# Side-chain replacements in an antibody Fv against putative virulence-associated protein D

The target was a bacterial protein, putative virulence-associated protein D, or possibly one domain of it. The site was mostly helical, with some strand and loop residues, and presented several lysines and an arginine among polar, acidic and aromatic side chains.

Target sequence: MSSQVLHQELITPPIAYSLNFNRFTNQREVGRVYAIAFDMDIESLKQNYGDPYNNAYAEIRKVLQSHGFSPQQGSVYFGDSTVNAVTCVLAAQDLAKKLPWFAESVRDIRMLRIEEFNDLGPAVQSG

Starting Fv: VH: QVQLVQSGAEVKKPGASVKVSCKASGYTFDLYNINWMRQAPGQGLEWMGWINPGLGRTTYADKFQGRVTFTLDTSISTAYMELSRLRSDDTAVYYCARDLNVKKGEEYWGQGTLVTVSS VL: DVVMTQSPLSLPVTLGQPASISCRSSQSLLDDHGLNELHWYLQKPGQSPQLLIYLASNRASGVPDRFSGSGSGTDFTLKISRVEAEDVGVYYCMQDLQEPYTFGQGTKLEIK

Here is the predicted structure of the unmutated complex.
């Protein structure tokens, strides 16, 4: 990852749409990344998968890695250059297909499209 | 019972290709990835990559990228590994293995296929 | 690549005595969910490898309780509490946290 980066005036107080979130810079980034982030319901996982419930995460990892995802942090996985939005959907479907306990145990699972990926470690160290 | 039965031994000349089959039975084929490993005579194990039978997605270890291809015939629950431009140091026993079922603690390997590359 | 280093490489043991094999990885195998992605295999003479221990400390199906695994991060140990004749073979540790998956060099266990 190298190199390499919100209003209208109030004449009368109307509802303003000037808080357009399109103010993010449209920098062209080399290699866009799709990611999957998930959160398991631990009580459901204990009930549906059993103990030790942490072993379930090894099964999830294997399925996601087989679709081109790699673990980044916690339960966030980044896709490689071959991964797109369709890949993310297929990987989620494969999780449910291969792991019969997954659908009833997941609290949340999302596809993310990452435009920038910046390390903030230095910011917390400079304080 | 889960079984992975591999094709028989092969003798090849340098520059040729070999295709090893791995027929799976006793489980639902597309629910587990198939890994491929090899073991040169008197040496340790080396991972070559895997294939996801559900979608045909593959990963190859960098050492083999460009020379190895994994394919499937899901109608007969069979995985294939093809290695091209063979060299004498490709002489090895080649194994397929079904991914571990973590909950059950079960992993299954084929019996191995000896590929001998000599001129 | 993650380098897996086993010691000893040759392990002669007396029947009924304990045995211990060390595996060290060049980087941590502990993931963000507290799992160590380290597995132990036995390859008996003339056979395919068979899984003994997965995720550092879980015995695979059918593996006797005289086999145990321990360790975390970069240092792992396989122990056999009382070696039997059927335990002869080559033991491998393997990591699958990062591709390429890598094996240790192997430890040949023999009865002396």
């Amino acid at each position: 990852m190298s190199s390499q980066v919100l209003h209208q005036e109030l004449i009368t107080p109307p509802i303003a749409y000037s808080l357009n979130f399109n103010r993010f810079t449209n920098q062209r980034e080399v290699g866009r990344v799709y990611a999957i982030a998930f959160d398991m319901d631990i009580e459901s996982l204990k009930q549906n998968y059993g103990d030790p419930y942490n072993n379930a995460y090894a099964e999830i990892r294997k399925v996601l890695q087989s679709h081109g995802f790699s673990p980044q942090q916690g339960s966030v996985y980044f896709g490689d250059s071959t991964v797109n939005a369709v890949t993310c959907v297929l990987a989620a479907q494969d999780l449910a297909k291969k792991l019969p306990w997954f659908a009833e145990s997941v609290r949340d699972i999302r596809m993310l499209r990452i435009e920038e990926f910046n390390d903030l470690g230095p910011a917390v160290q400079s304080g | 019972q889960v079984q992975l039965v591999q094709s028989g031994a092969e003798v090849k000349k340098p520059g040729a290709s070999v295709k090893v089959s791995c027929k799976a039975s006793g489980y639902t084929f597309d629910l587990y990835n198939i890994n491929w490993m090899r073991q040169a005579p008197g040496q340790g194990l080396e991972w070559m990559g895997w294939i996801n039978p559900g979608l045909g997605r593959t990963t190859y270890a960098d050492k083999f990228q460009g020379r190895v291809t994994f394919t499937l015939d899901t109608s007969i629950s069979t995985a294939y590994m093809e290695l091209s431009r063979l060299r004498s140091d490709d002489t090895a026993v080649y194994y397929c293995a079904r991914d571990l079922n973590v909950k059950k603690g079960e992993e299954y390997w084929g019996q191995g296929t000896l590929v001998t590359v000599s001129s | 690549d993650v380098v897996m280093t086993q010691s000893p490489l040759s392990l002669p043991v007396t029947l009924g005595q304990p045995a211990s094999i060390s595996c060290r990885s060049s980087q941590s195998l502990l993931d963000d969910h507290g799992l160590n992605e380290l597995h132990w295999y036995l390859q008996k003479p003339g056979q395919s490898p068979q899984l003994l221990i997965y995720l550092a400390s879980n015995r695979a199906s059918g593996v006797p309780d005289r086999f145990s695994g321990s360790g975390s991060g970069t240092d792992f140990t396989l122990k056999i509490s009382r070696v039997e004749a059927e335990d002869v073979g080559v033991y491998y540790c393997m990591q699958d946290l990062q591709e390429p998956y890598t094996f240790g060099q192997g430890t040949k266990l023999e009865i002396k």

All structures and outcomes here came from computation, not measurement. Numbering runs sequentially along each chain, without an antibody scheme. Binder residues are marked VH or VL, and the partners they contact belong to the target. Each variant was made from and compared with the baseline, the best design up to that point.

## VL CDR3 and VH CDR2 around target Lys62

With VL tyrosine 101 changed to glutamate, the binder was predicted to outbind the starting design. The tyrosine had only grazed Lys62 and Gln65, whereas glutamate formed a salt bridge with Lys62. That charge pair probably outweighed the packing VL Asp96 lost against the same lysine. This variant became the baseline.

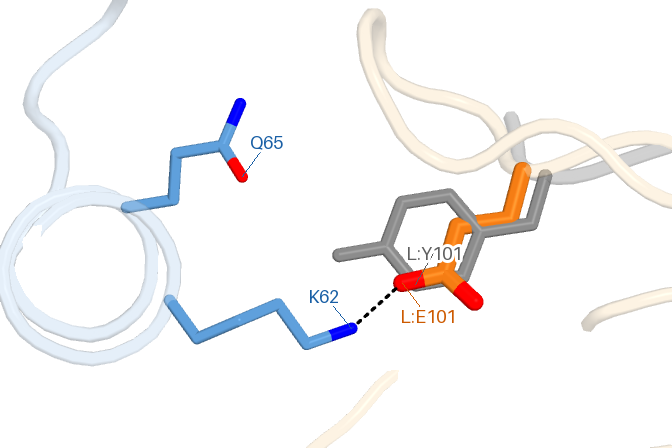
VL tyrosine 101 to glutamate beside target Lys62 and Gln65, with the old side chain gray, the new one orange and target residues blue. Only one of the repeated predictions is pictured each time, with dashes for its possible hydrogen bonds; only those that persist from model to model count as bonds in the text.

The predicted effect of VH tryptophan 50 to glycine on target engagement was negligible. The indole had rested against Lys62, Gln65 and Ser66, and glycine made no lasting contact. Despite its size, the ring apparently gave little net benefit. The baseline kept tryptophan.

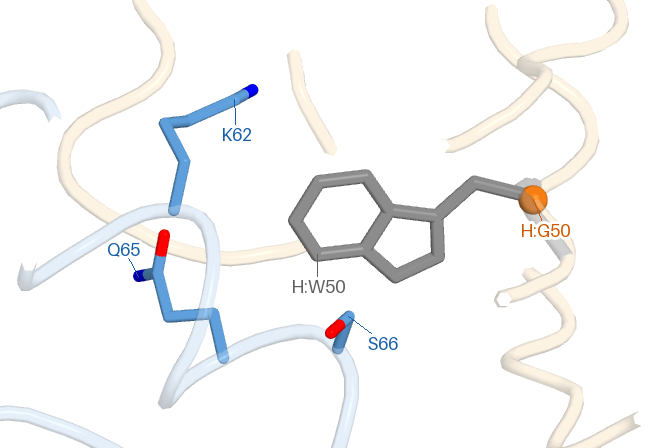
VH tryptophan 50 to glycine beside target Lys62, Gln65 and Ser66.

## The loops facing target His67, Ser75 and Tyr49

Modeling suggested that VH arginine 57 to asparagine, together with VL histidine 33 to lysine, greatly loosened binding. The arginine had lain against His67, hydrogen-bonded to its backbone and to Thr82, and formed a salt bridge with Asp80. The histidine had contacted Asn54, Tyr57 and Ser75. The variant could not be placed reliably on the target, and the loss could not be assigned to either replacement.

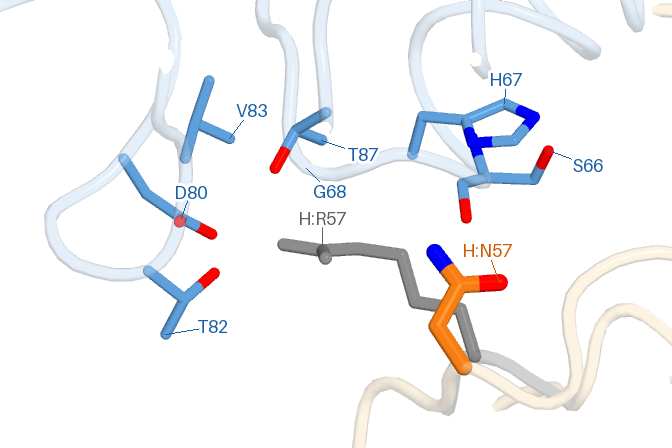
VH arginine 57 to asparagine, overlaid on the baseline pose, near target His67, Asp80 and Thr82.

With VH lysine 103 to serine and VL leucine 55 to phenylalanine in place, the binder was predicted to fall far short of the baseline. The lysine had packed against Tyr49 and hydrogen-bonded to its backbone, while its own backbone bonded to Glu59. The much shorter serine only brushed Glu59. Phenylalanine kept leucine's contacts with target Asn55 and Ala58, but VL Leu35 and VL Glu37 lost some packing. Losing the lysine's reach was a plausible cause, though this pair could not establish it.

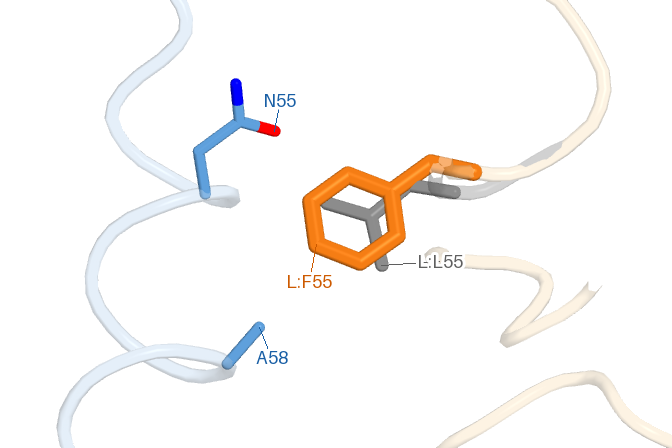
VL leucine 55 to phenylalanine beside target Asn55 and Ala58.

VH arginine 57 to leucine, made alone, sharply reduced predicted engagement. No dependable binding arrangement emerged. A leucine side chain can pack, but it cannot pair with Asp80 or hydrogen-bond to Thr82, so arginine's polar tip was probably what mattered.

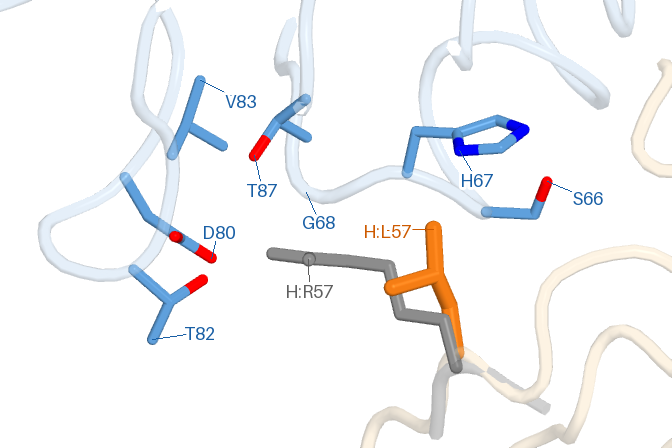
VH arginine 57 to leucine, overlaid on the baseline pose, near target His67, Asp80 and Thr82.

The modeled complex suggested that VL histidine 33 to glutamine made binding much weaker. Glutamine kept the backbone hydrogen bond to Asn54, the contact with Tyr57 and the hydrogen bond to Ser75, losing only the packing against Ser75. A flat ring may fit better here, but so small a contact change did not fully explain the drop.

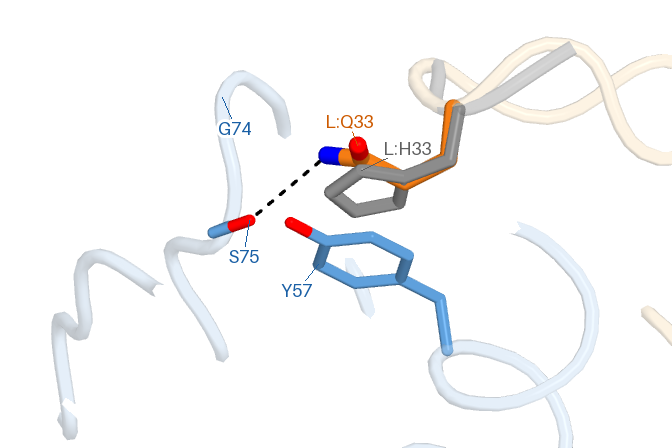
VL histidine 33 to glutamine beside target Tyr57, Gly74 and Ser75.

With VL histidine 33 changed to tyrosine, the binder was expected to underperform the baseline. Tyrosine added packing against Gly74 and hydrogen bonds to the Gly74 and Ser75 backbones, while VL Leu35 lost contact with Tyr57. The larger ring may have disturbed the local fit despite its extra contacts.

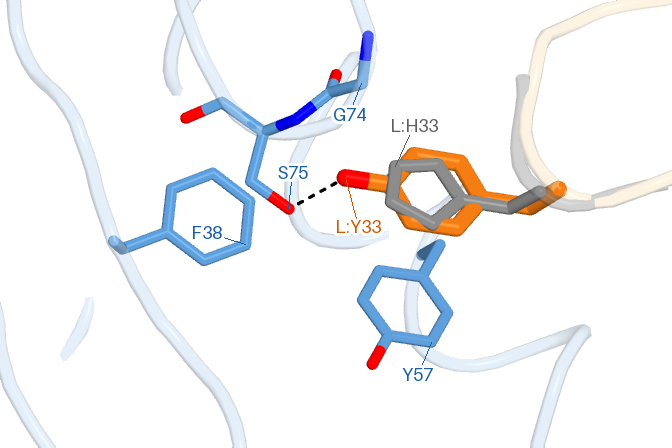
VL histidine 33 to tyrosine among target Phe38, Tyr57, Gly74 and Ser75.

The computed effect of VH leucine 55 to threonine plus VH aspartate 99 to asparagine was a large fall in engagement. The leucine had touched His67 and Asp94, and the aspartate had formed a salt bridge with Lys62. Shortening the first or neutralizing the second could have been responsible, but there was no trustworthy complex to inspect.

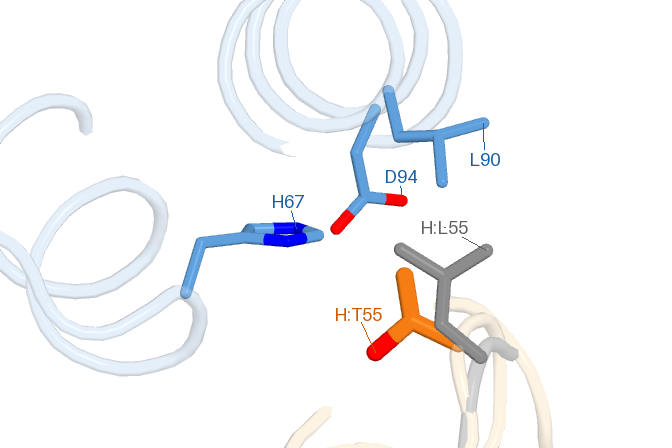
VH leucine 55 to threonine, overlaid on the baseline pose, near target His67, Leu90 and Asp94.

## The target helix bearing Arg61 and its surroundings

The modeled complex suggested that VL glutamate 37 to tyrosine tightened binding. It gave up a salt bridge with Arg61 but still packed against that residue and now reached Ala58 too. An aromatic face may suit the surface formed by alanine's methyl group and arginine's long side chain.

Elsewhere, VL Asn58 gained a hydrogen bond to target Asn55, the VL Leu97 backbone bonded to Arg61, and VH Arg57 touched Gly68. VH Asp30 lost its bonds to Lys97 and Lys98, and VH Leu31 lost contact with Lys97. This variant became the baseline.

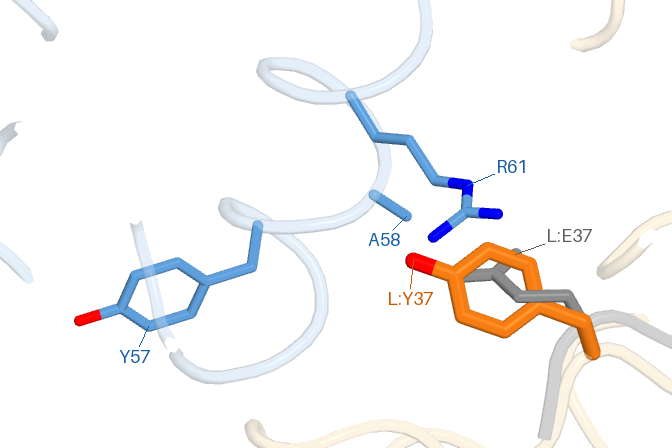
VL glutamate 37 to tyrosine beside target Tyr57, Ala58 and Arg61.

With VH arginine 57 to phenylalanine and VL leucine 35 to aspartate in place, predicted binding fell far below the new baseline. The model found no convincing placement. The first replacement removed the partner of Asp80, and the second put a charge where leucine had nestled among target Asn54, Asn55, Tyr57 and Ala58. Either could have been costly.

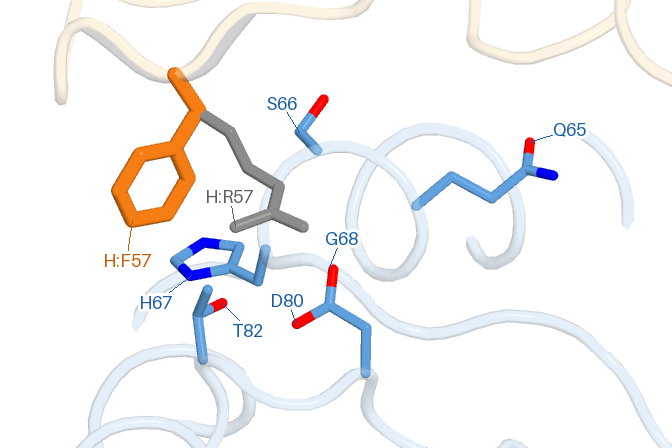
VH arginine 57 to phenylalanine, overlaid on the baseline pose, near target His67, Gly68, Asp80 and Thr82.

VH aspartate 99 to glutamate, combined with VL histidine 33 to tyrosine, reduced predicted engagement. Both acids only skimmed Lys62 in this background. Tyrosine again spread onto Gly74 and altered the hydrogen bonding around Ser75, while VH Arg57 lost contact with Gly68. The result resembled that for tyrosine alone, leaving glutamate's contribution unclear.

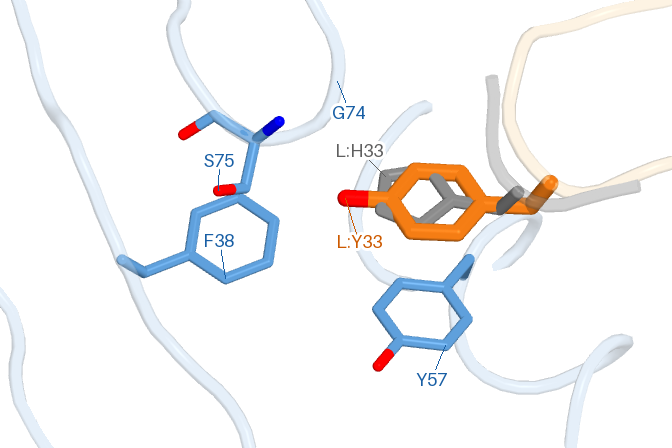
VL histidine 33 to tyrosine in the paired variant, among target Phe38, Tyr57, Gly74 and Ser75.

Modeling suggested that VL leucine 97 to proline loosened binding. Its backbone hydrogen bond to Arg61 survived. VH gained contacts with Lys97 and Lys98 but lost others with Ser66 and Gly68, and VL Leu35 no longer touched target Asn55. Proline's rigid backbone may have strained the loop, though the contacts gave no clear explanation.

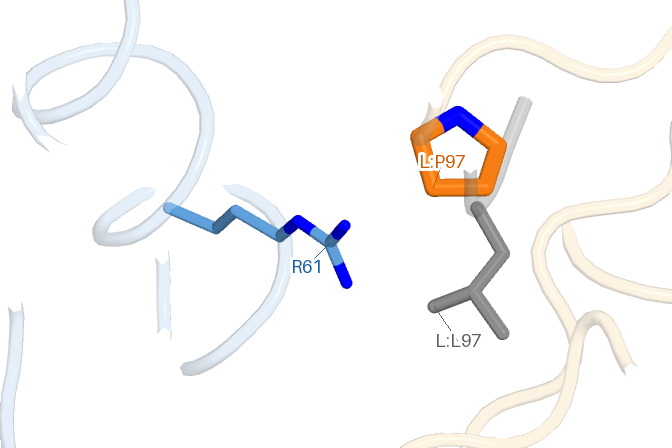
VL leucine 97 to proline beside target Arg61.

With VL tyrosine 37 changed to lysine, the binder was predicted to trail the baseline badly. Its position on the target became uncertain. Lysine removed the ring that had covered Ala58 and Arg61, and its positive charge would probably have been repelled by that arginine.

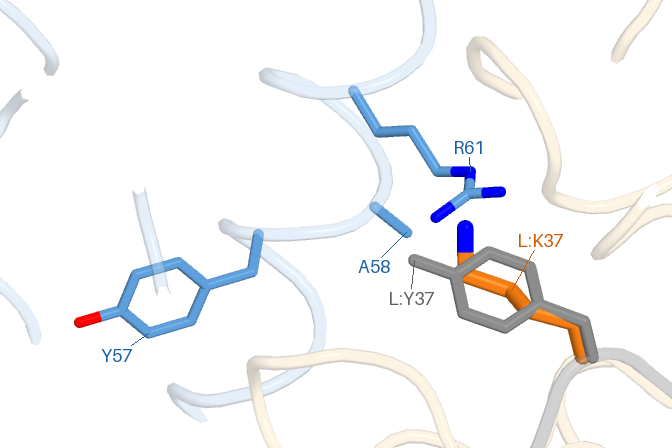
VL tyrosine 37 to lysine, overlaid on the baseline pose, near target Tyr57, Ala58 and Arg61.

## VH CDR1 and the CDR2 loops

VH leucine 31 to methionine left predicted engagement comparable to the baseline. Leucine had touched Lys98, and the longer, flexible methionine reached Lys97 as well. VH Asp30 regained its salt bridge with Lys97, and Ser66 gained contacts with VH Asn52 while losing a hydrogen bond to VH Asn33. These shifts brought no evident net gain, so the baseline stood.

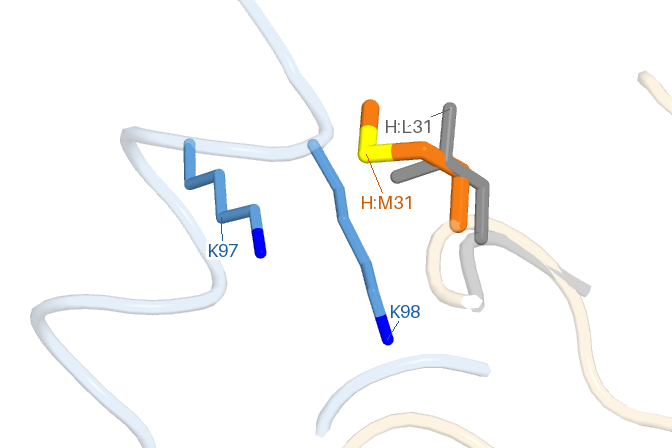
VH leucine 31 to methionine beside target Lys97 and Lys98.

The modeled complex suggested that VL leucine 55 to phenylalanine, this time alone, left binding about the same. The ring settled against Ala58, which leucine had only grazed, but other contacts with target Asn55, Tyr57 and Glu59 were lost. It was not carried forward. Its tolerance pointed to VH lysine 103 to serine as the likelier cause of that earlier pair's drop, although the baseline had since changed.

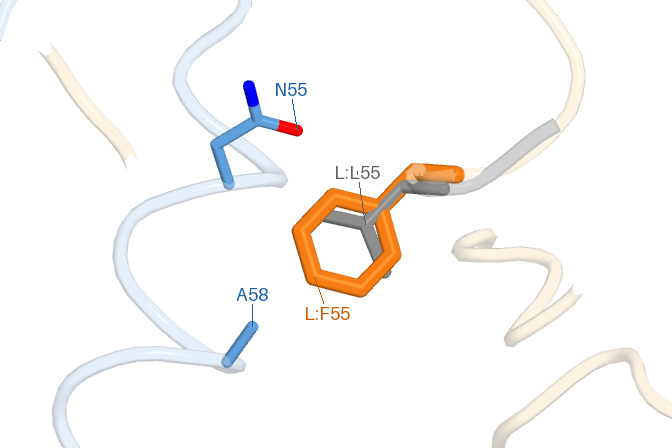
VL leucine 55 to phenylalanine as a single replacement, beside target Asn55 and Ala58.

With VH leucine 31 to methionine and VH leucine 55 to asparagine in place, the binder was predicted to outbind the baseline. Methionine again reached Lys97 and Lys98, with the same neighboring shifts. Asparagine exchanged leucine's packing against His67 for hydrogen bonds to His67 and the Ser66 backbone. Since methionine alone had made little difference, asparagine probably supplied the gain, by itself or in concert with methionine. Both were kept.

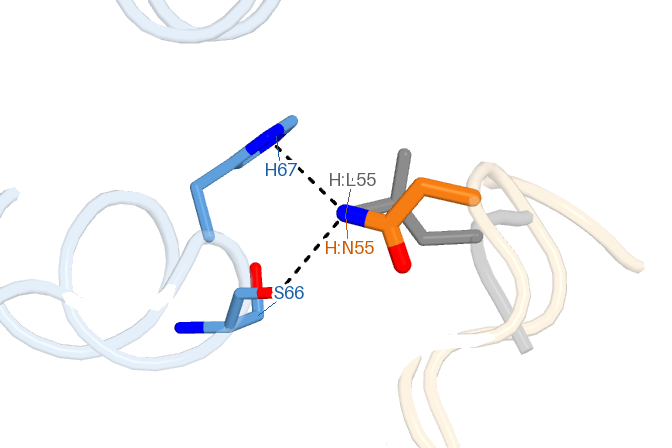
VH leucine 55 to asparagine beside target Ser66 and His67.

## The interface as a whole

That last variant was the best overall, carrying VL Tyr37, VL Glu101, VH Met31 and VH Asn55. It was predicted to bind far better than the starting Fv, with a confidently modeled interface.

Final Fv: VH: QVQLVQSGAEVKKPGASVKVSCKASGYTFDMYNINWMRQAPGQGLEWMGWINPGNGRTTYADKFQGRVTFTLDTSISTAYMELSRLRSDDTAVYYCARDLNVKKGEEYWGQGTLVTVSS VL: DVVMTQSPLSLPVTLGQPASISCRSSQSLLDDHGLNYLHWYLQKPGQSPQLLIYLASNRASGVPDRFSGSGSGTDFTLKISRVEAEDVGVYYCMQDLQEPETFGQGTKLEIK

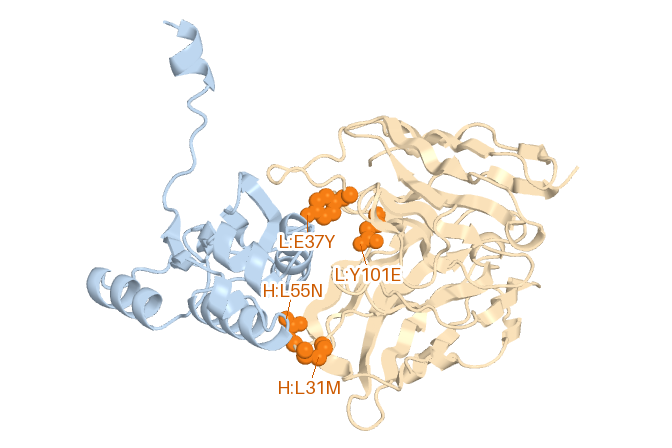
The whole final complex, with the target pale blue, the binder pale orange and side chains that differ from the start as orange spheres.

In VH, the predictions favored arginine at 57 to span target His67, Asp80 and Thr82, and a hydrogen-bonding asparagine at 55, tested alongside methionine at 31. Less directly, they supported a long lysine at 103 reaching target Tyr49. The bulky VH Trp50 appeared dispensable.

In VL, they favored histidine at 33 against target Tyr57 and Ser75, and an aromatic tyrosine at 37 over Ala58 and Arg61. Glutamate was preferred to tyrosine at 101 near target Lys62, although its salt bridge was not among the final model's main contacts. VL Leu35 provided broad nonpolar packing but was never replaced alone.

The predictions argued against removing VH Arg57, exchanging VL His33 for glutamine or tyrosine, placing proline at VL 97, or setting a positive charge at VL 37 opposite target Arg61.